The target is a MaoC family dehydratase N-terminal domain-containing protein from Micrococcales.

Target sequence: MAIAQKTVDNDLIDSIRSNIGNARTEDLGVITALDIRRYARASGETNPLYLDREFARSNGYEDIIAPPNMLVSVLTWDEGSSVEQLRVDGTEQAGTLEGVPAEGYRLMGAGEDVTFFDQVYPGDHLTMTTDTRDVWLRESKSGPMAIAKVLRTYFANGHKVLESTQTFLIR

Starting binder sequence: MRRPFNLGEFDDDDYYVTIDAEEDDDGDLYVYAEAYKADDDDDDDAEFRFTLKKTDDGPTARLSPSGLGPIFNSIIDLILKLFR

Predicted structure:
Amino acid sequence: MAIAQKTVDNDLIDSIRSNIGNARTEDLGVITALDIRRYARASGETNPLYLDREFARSNGYEDIIAPPNMLVSVLTWDEGSSVEQLRVDGTEQAGTLEGVPAEGYRLMGAGEDVTFFDQVYPGDHLTMTTDTRDVWLRESKSGPMAIAKVLRTYFANGHKVLESTQTFLIR
Amino acid sequence: MRRPFNLGEFDDDDYYVTIDAEEDDDGDLYVYAEAYKADDDDDDDAEFRFTLKKTDDGPTARLSPSGLGPIFNSIIDLILKLFR
Repeated sequence: MAIAQKTVDNDLIDSIRSNIGNARTEDLGVITALDIRRYARASGETNPLYLDREFARSNGYEDIIAPPNMLVSVLTWDEGSSVEQLRVDGTEQAGTLEGVPAEGYRLMGAGEDVTFFDQVYPGDHLTMTTDTRDVWLRESKSGPMAIAKVLRTYFANGHKVLESTQTFLIR
Repeated sequence: MRRPFNLGEFDDDDYYVTIDAEEDDDGDLYVYAEAYKADDDDDDDAEFRFTLKKTDDGPTARLSPSGLGPIFNSIIDLILKLFR
């Protein structure tokens, strides 16, 4: 039996807002050369910077580098389907926003602004900090919805390598 | 205010990609790549966007959306290398 959908209201907004300013950090572990090569091949990357250490070194890098989108795709890319299929399913993004109950709402990704600061190398210890930046109610023709902005910041050995601001739509 | 200028356009089966640049009043260069779904005639929001900005901490690139086109990683690595 399908779970009945709840209406977005100020109680949901307040639940999400309670997380603003309460950033949390996750330990993502150590990225390996094998992780990088597997990701590059699975995503169709043929650029030797991600696959061939000698090529990368001849281009001024210490080792192969992680493809820039590797950390971004943890949120959306590695589903193996077209972006359209990901959007239709919607459920692929349900576990990434604190304050939203597990059932009763549809959580959808609506875009992601990413700033890249530096490359990631094999052996780097990755951490990620999540910080809810804003949430507000928006009226639409199909009823009220919530818009949330979430900042994620990625560090390699304590050095910032990427920032992501993701917009969520909640119905 | 500096005027944006086009660096190029790219079209594939799933996306139409534009690449533009502009320099702000502080001299920071912004490079914008936007990807739109090729079969979504009514949606003028980009599925993918990134921005490069030179900062005090070194070169950066900024990107939105969640979807990624076939040239994304190559553009980011090129821009990071140019501003390194």

All structures and changes in binding described here are a computational model's predictions, not experimental observations.

## Step 1: positions 64 and 80

What happens when the binder changes S to M at position 64, in a loop, and L to Q at position 80, in its first helix? The starting design is the baseline, and the model cannot place it reliably on the target, so neither residue has a known partner.

Result: Predicted affinity is about the same. The binder's placement remains uncertain, and both changes are dropped.

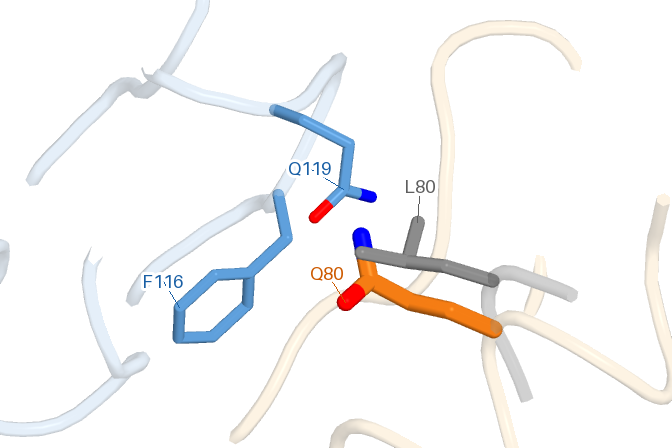
L to Q at binder position 80 near target F116 and Q119, with the old side chain gray, the new one orange and target residues blue. Here and below, any dashes link polar atoms that lie close in one sampled model; the discussion ignores those that don't recur across predictions.

## Step 2: positions 15 and 65

How does the binder respond to Y to I at position 15, in its second strand, and P to R at loop position 65? Neither original residue has an established contact.

Result: The predicted effect is roughly neutral. Removing an aromatic ring and adding a positive charge leaves the docking unresolved, and the baseline stays.

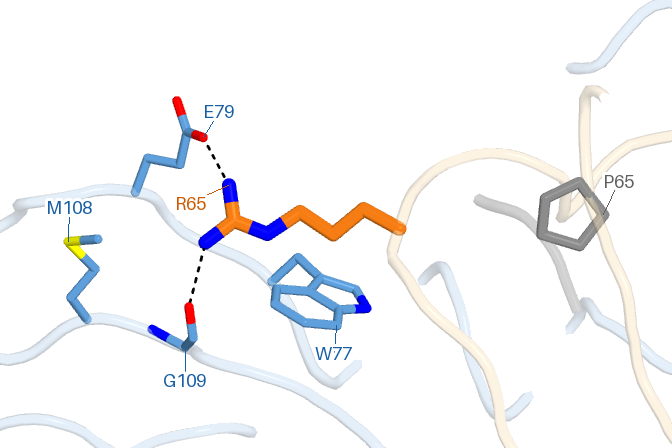
P to R at binder position 65, with the old binder overlaid on the new pose, near target W77, E79, M108 and G109.

## Step 3: positions 15 and 67

What follows from Y to W at strand position 15 and G to F at loop position 67? Both introduce bulkier aromatic side chains where no target partner is known.

Result: Predicted affinity hardly moves. The added hydrophobic surface yields no dependable binding mode, and neither change is kept.

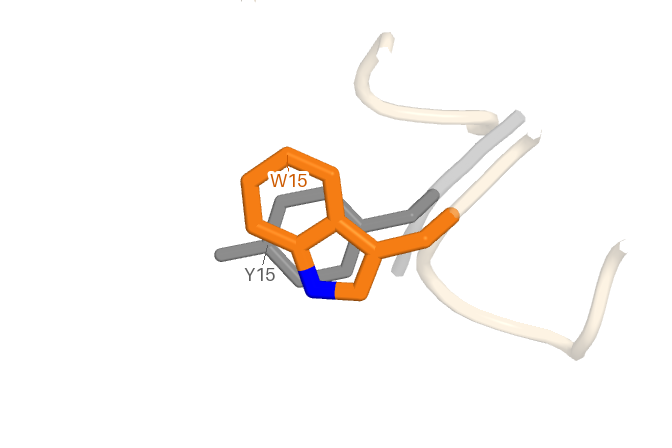
Y to W at binder position 15, with the old binder overlaid on the new pose and no target residue near enough to draw.

## Step 4: position 63

What does L to D at position 63 do? It puts a negative charge in place of a hydrophobic loop residue whose contacts are undefined in the baseline.

Result: Predicted affinity is lower, so L63 stays. Neither version docks convincingly, which leaves no contacts to explain the decline.

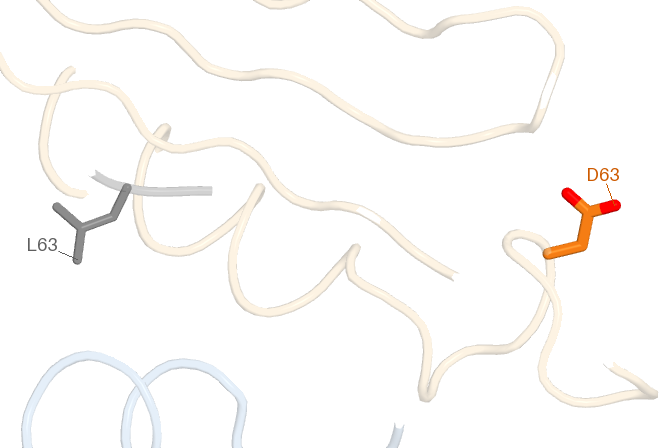
L to D at binder position 63, with the old binder overlaid on the new pose and no target residue within drawing range.

## Step 5: positions 39 and 73

How does the binder fare with D to N at loop position 39 and N to V at helix position 73? Neither old side chain can be assigned a target partner.

Result: The predicted effect is negative, and the pair is discarded. One change removes a charge and the other a hydrogen-bonding group, but the placement is still too uncertain to suggest a cause.

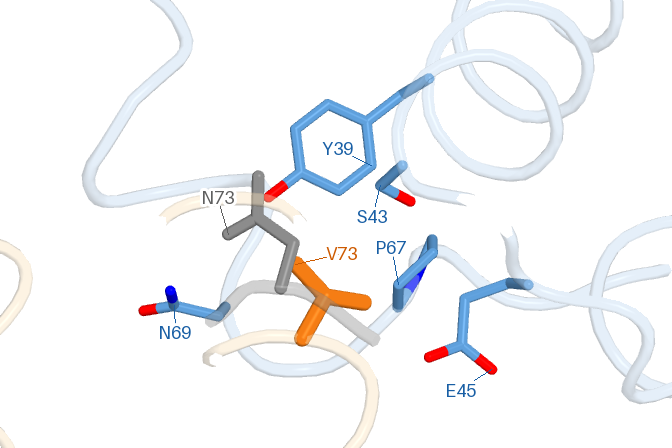
N to V at binder position 73, with the old binder overlaid on the new pose, near target Y39, S43, E45, P67 and N69.

## Step 6: positions 62 and 66

What comes of R to W at position 62, in the binder's fifth strand, and S to N at loop position 66? What the old residues touch is unknown.

Result: Predicted affinity is essentially unchanged. No trustworthy interface emerges, and the starting design remains the baseline.

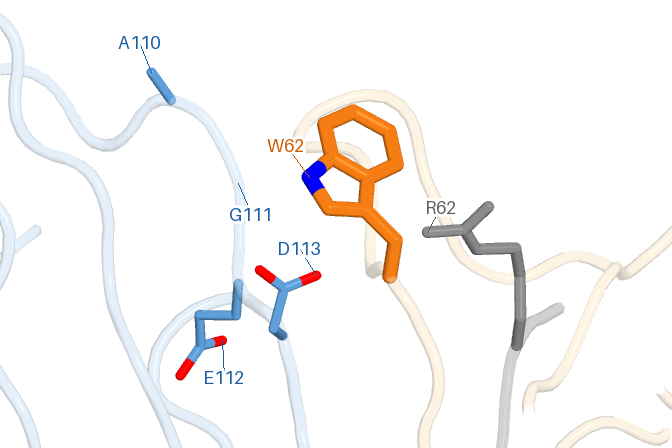
R to W at binder position 62, with the old binder overlaid on the new pose, beside target residues A110 to D113.

## Step 7: positions 63 and 68

What is the effect of L to Q at position 63 and L to D at position 68? Both make a loop leucine polar, and neither leucine has a defined contact.

Result: The predicted effect is about neutral. The model still cannot settle on an arrangement, and both leucines are retained.

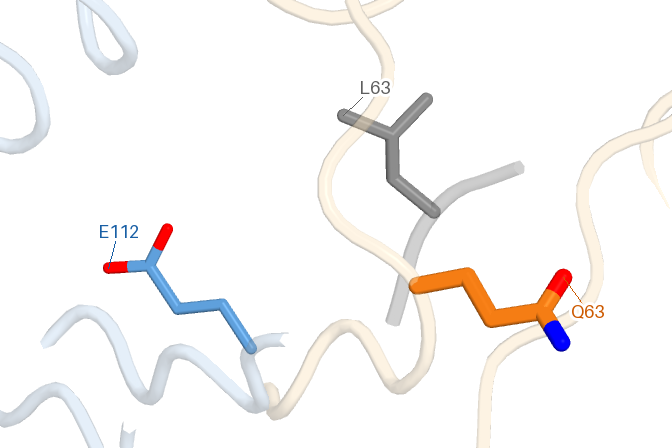
L to Q at binder position 63, with the old binder overlaid on the new pose, near target E112.

## Step 8: positions 59 and 76

What happens with P to L at position 59, in the fifth strand, and I to V at helix position 76? Neither old residue has an identifiable partner.

Result: Predicted affinity is much higher, and this design becomes the baseline. The binder now has a confident placement. Its L59 makes a backbone-to-backbone hydrogen bond with target F116, while its V76 rests against target P68 and F116.

Proline lacks a backbone NH and fits poorly in strands, so replacing it plausibly lets the binder's strand pair with the target's. The smaller valine may also suit its hydrophobic neighbors. Because the changes come together, neither can take the credit alone.

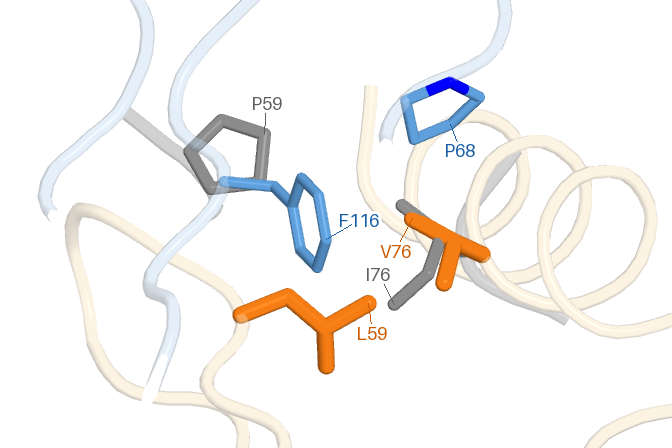
I to V at binder position 76 and P to L at position 59, with target P68 and F116.

## Step 9: positions 9 and 73

How does the binder respond to E to K at position 9, in its first strand, and N to S at helix position 73? E9 has no persistent contact. N73 hydrogen-bonds to target E45 and N69, bonds through its backbone to target Y50, and also lies against target P67 and P68.

Result: The predicted effect is positive, and both changes join the baseline. Binder K9 makes a backbone hydrogen bond to target T46. S73 preserves the asparagine's hydrogen bonds with a smaller side chain.

Nearby, binder G69 gains a backbone bond to target N69 and binder P70 meets target G44 and E45, although binder S74 loses its backbone bond to target Y50. Serine may let the start of the helix sit closer, but its contribution cannot be separated from the lysine's.

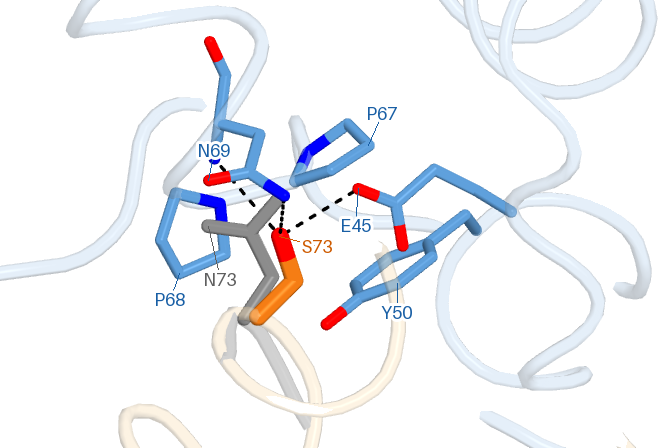
N to S at binder position 73, among target E45, Y50, P67, P68 and N69.

## Step 10: positions 57 and 77

What follows from D to F at both loop position 57 and helix position 77? Binder D57 leans on target F117. Binder D77 hydrogen-bonds to target Y50 and Q119 and touches target P68.

Result: Predicted affinity is far lower, and both aspartates stay. The binder no longer docks reliably. Phenylalanine cannot replace the side-chain hydrogen bonds at 77 and may crowd the site, though the change at 57 could also be responsible.

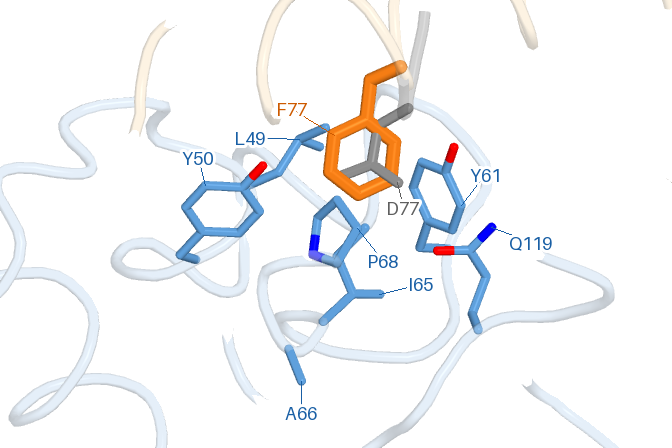
D to F at binder position 77, with surrounding target residues including Y50, Y61, P68 and Q119.

## Step 11: position 69

What does G to P at position 69 do? This binder glycine sits in the loop just before the helix and hydrogen-bonds through its backbone to target N69.

Result: Predicted affinity is higher, and the proline is carried forward. The bond to target N69 survives. Binder S73 now touches target P67, and binder S74 recovers its backbone bond to target Y50, while binder K9 loses its bond to target T46.

Proline restricts the backbone far more than glycine does, so it probably holds the entry to the helix in a shape that suits the target.

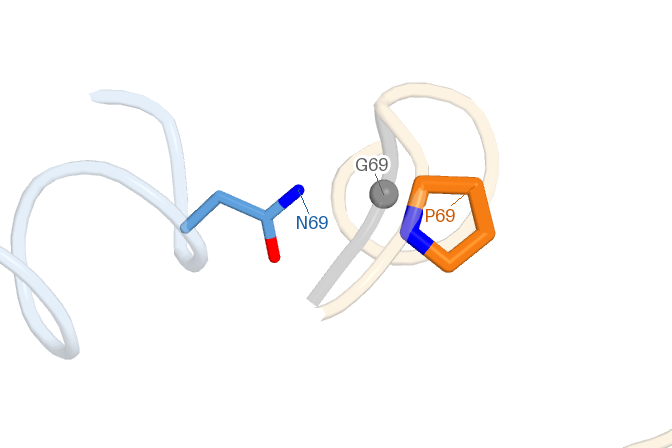
G to P at binder position 69, beside target N69.

## Step 12: positions 58 and 62

How does the fifth strand handle G to F at position 58 and R to K at position 62? Binder G58 only grazes target T115, F116 and F117. Binder R62 lies along target D113 and forms a salt bridge with it.

Result: The predicted effect is strongly negative, so the baseline stands. F58 presses against target T115 and F117, and K62 keeps the salt bridge but not arginine's close packing. Binder D57 loses target F117, and binder L68 loses its backbone bond to target N69.

The new ring may displace the strand, or lysine may fit less snugly. Either way, new contacts at one position need not improve the whole interface.

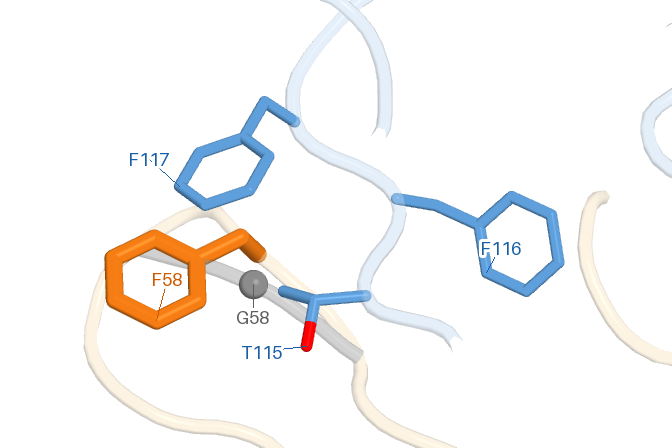
G to F at binder position 58, next to target T115, F116 and F117.

## Step 13: positions 72 and 77

What comes of F to L at position 72 and D to T at position 77, both in the helix? Binder F72 rests on target F116, and D77 hydrogen-bonds to target Y50 and Q119 while touching target P68.

Result: Predicted affinity falls a long way, and neither change is kept. L72 makes no lasting target contact. T77 still bonds to target Y50 but loses Q119 and P68.

Binder L68 gains packing against target N69, but binder L63, P69 and S73 each lose an interaction. Leucine probably cannot replace the aromatic contact, and threonine may lack the carboxylate's ability to link both polar partners. Their separate costs are unknown.

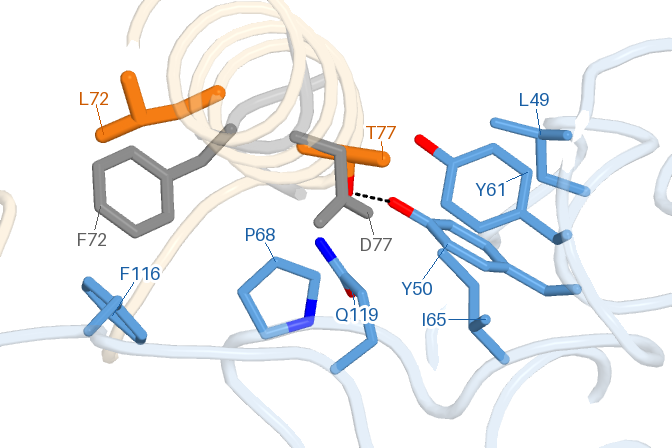
D to T at binder position 77 and F to L at position 72, near target residues including Y50, P68, F116 and Q119.

## Step 14: positions 63 and 69

What is the effect of L to F at position 63 and P to K at position 69, both in the loop? Binder L63 nestles against target V72, E112 and V114 and pairs its backbone with that of E112. Binder P69 has a backbone bond to target N69.

Result: The predicted effect is negative and large, leaving the baseline in place. F63 retains the backbone pairing and the V114 contact but no longer packs against V72 or E112. K69 merely brushes target N69. Binder P65 gains contact with target A110, while binder L68 loses its bond to target N69 and binder S73 leaves target P67.

The ring may fit less well than leucine, and losing proline may loosen the loop. Either could account for the drop.

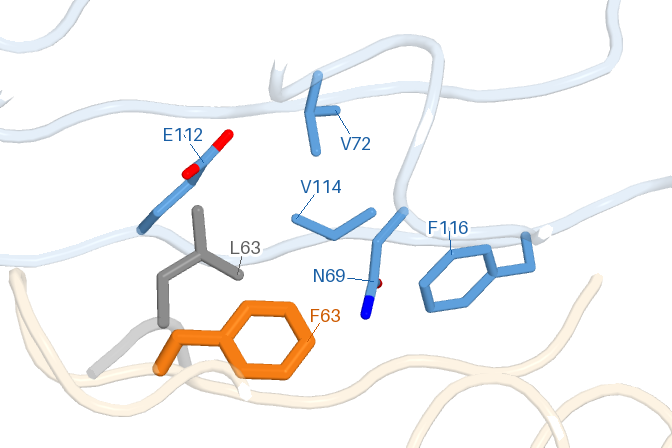
L to F at binder position 63, with target N69, V72, E112, V114 and F116.

## Step 15: positions 11 and 60

What happens with D to E at position 11, in the first strand, and T to S at position 60, in the fifth? Binder D11 only skims target T46, and binder T60 hydrogen-bonds to target T115.

Result: Predicted affinity is higher, and both changes enter the baseline. E11 has no consistent target contact, S60 keeps the bond to target T115, and binder S74 loses its backbone bond to target Y50. These contacts do not explain the gain.

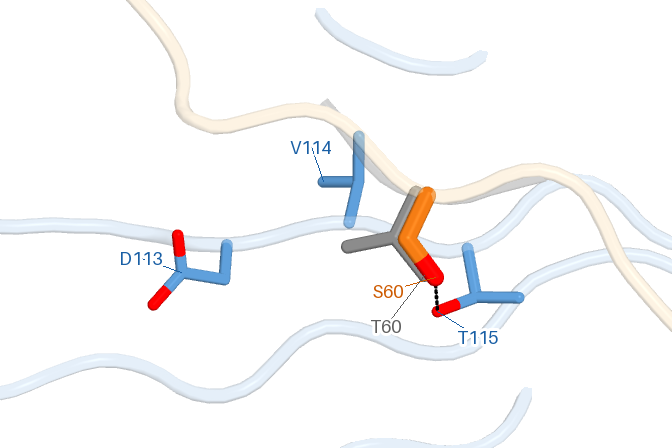
T to S at binder position 60, opposite target D113, V114 and T115.

## What this target wants

The best design is the one from step 15, with a confidently modelled interface and much higher predicted affinity than the start. It carries K9, E11, L59, S60, P69, S73 and V76.

Final binder sequence: MRRPFNLGKFEDDDYYVTIDAEEDDDGDLYVYAEAYKADDDDDDDAEFRFTLKKTDDGLSARLSPSGLPPIFSSIVDLILKLFR

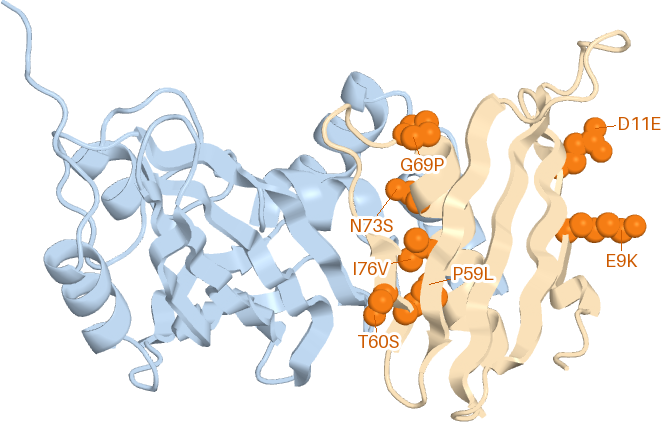
The whole final complex, with the target pale blue, the binder pale orange and side chains that differ from the start as orange spheres.

The predictions favor a binder that pairs a strand with the target's strand and sets a helix alongside it. The backbones of binder L59, A61 and L63 bond to target F116, V114 and E112, respectively. Along this stretch, the favored side chains are a small hydroxyl-bearing one at 60 for target T115, arginine at 62 for target D113, and leucine at 63 for target V72 and V114.

In the loop, the favored design has proline at 69, with the backbones of binder 68 and 69 bonded to target N69. In the helix, it has an aromatic residue at 72 and a compact hydrophobic one at 76, both against target F116. Serine at 73 serves target E45 and N69, and aspartate at 77 links target Y50 and Q119. Binder S74 also bonds to target N47, K81 to the backbone of target N59, and R84 forms a salt bridge with target D118, though these positions are never varied.

The predictions argue against proline at 59, bulky rings at 57, 58, 63 or 77, and giving up R62, P69, F72 or D77. These warnings come from paired changes, so each is provisional for any single position.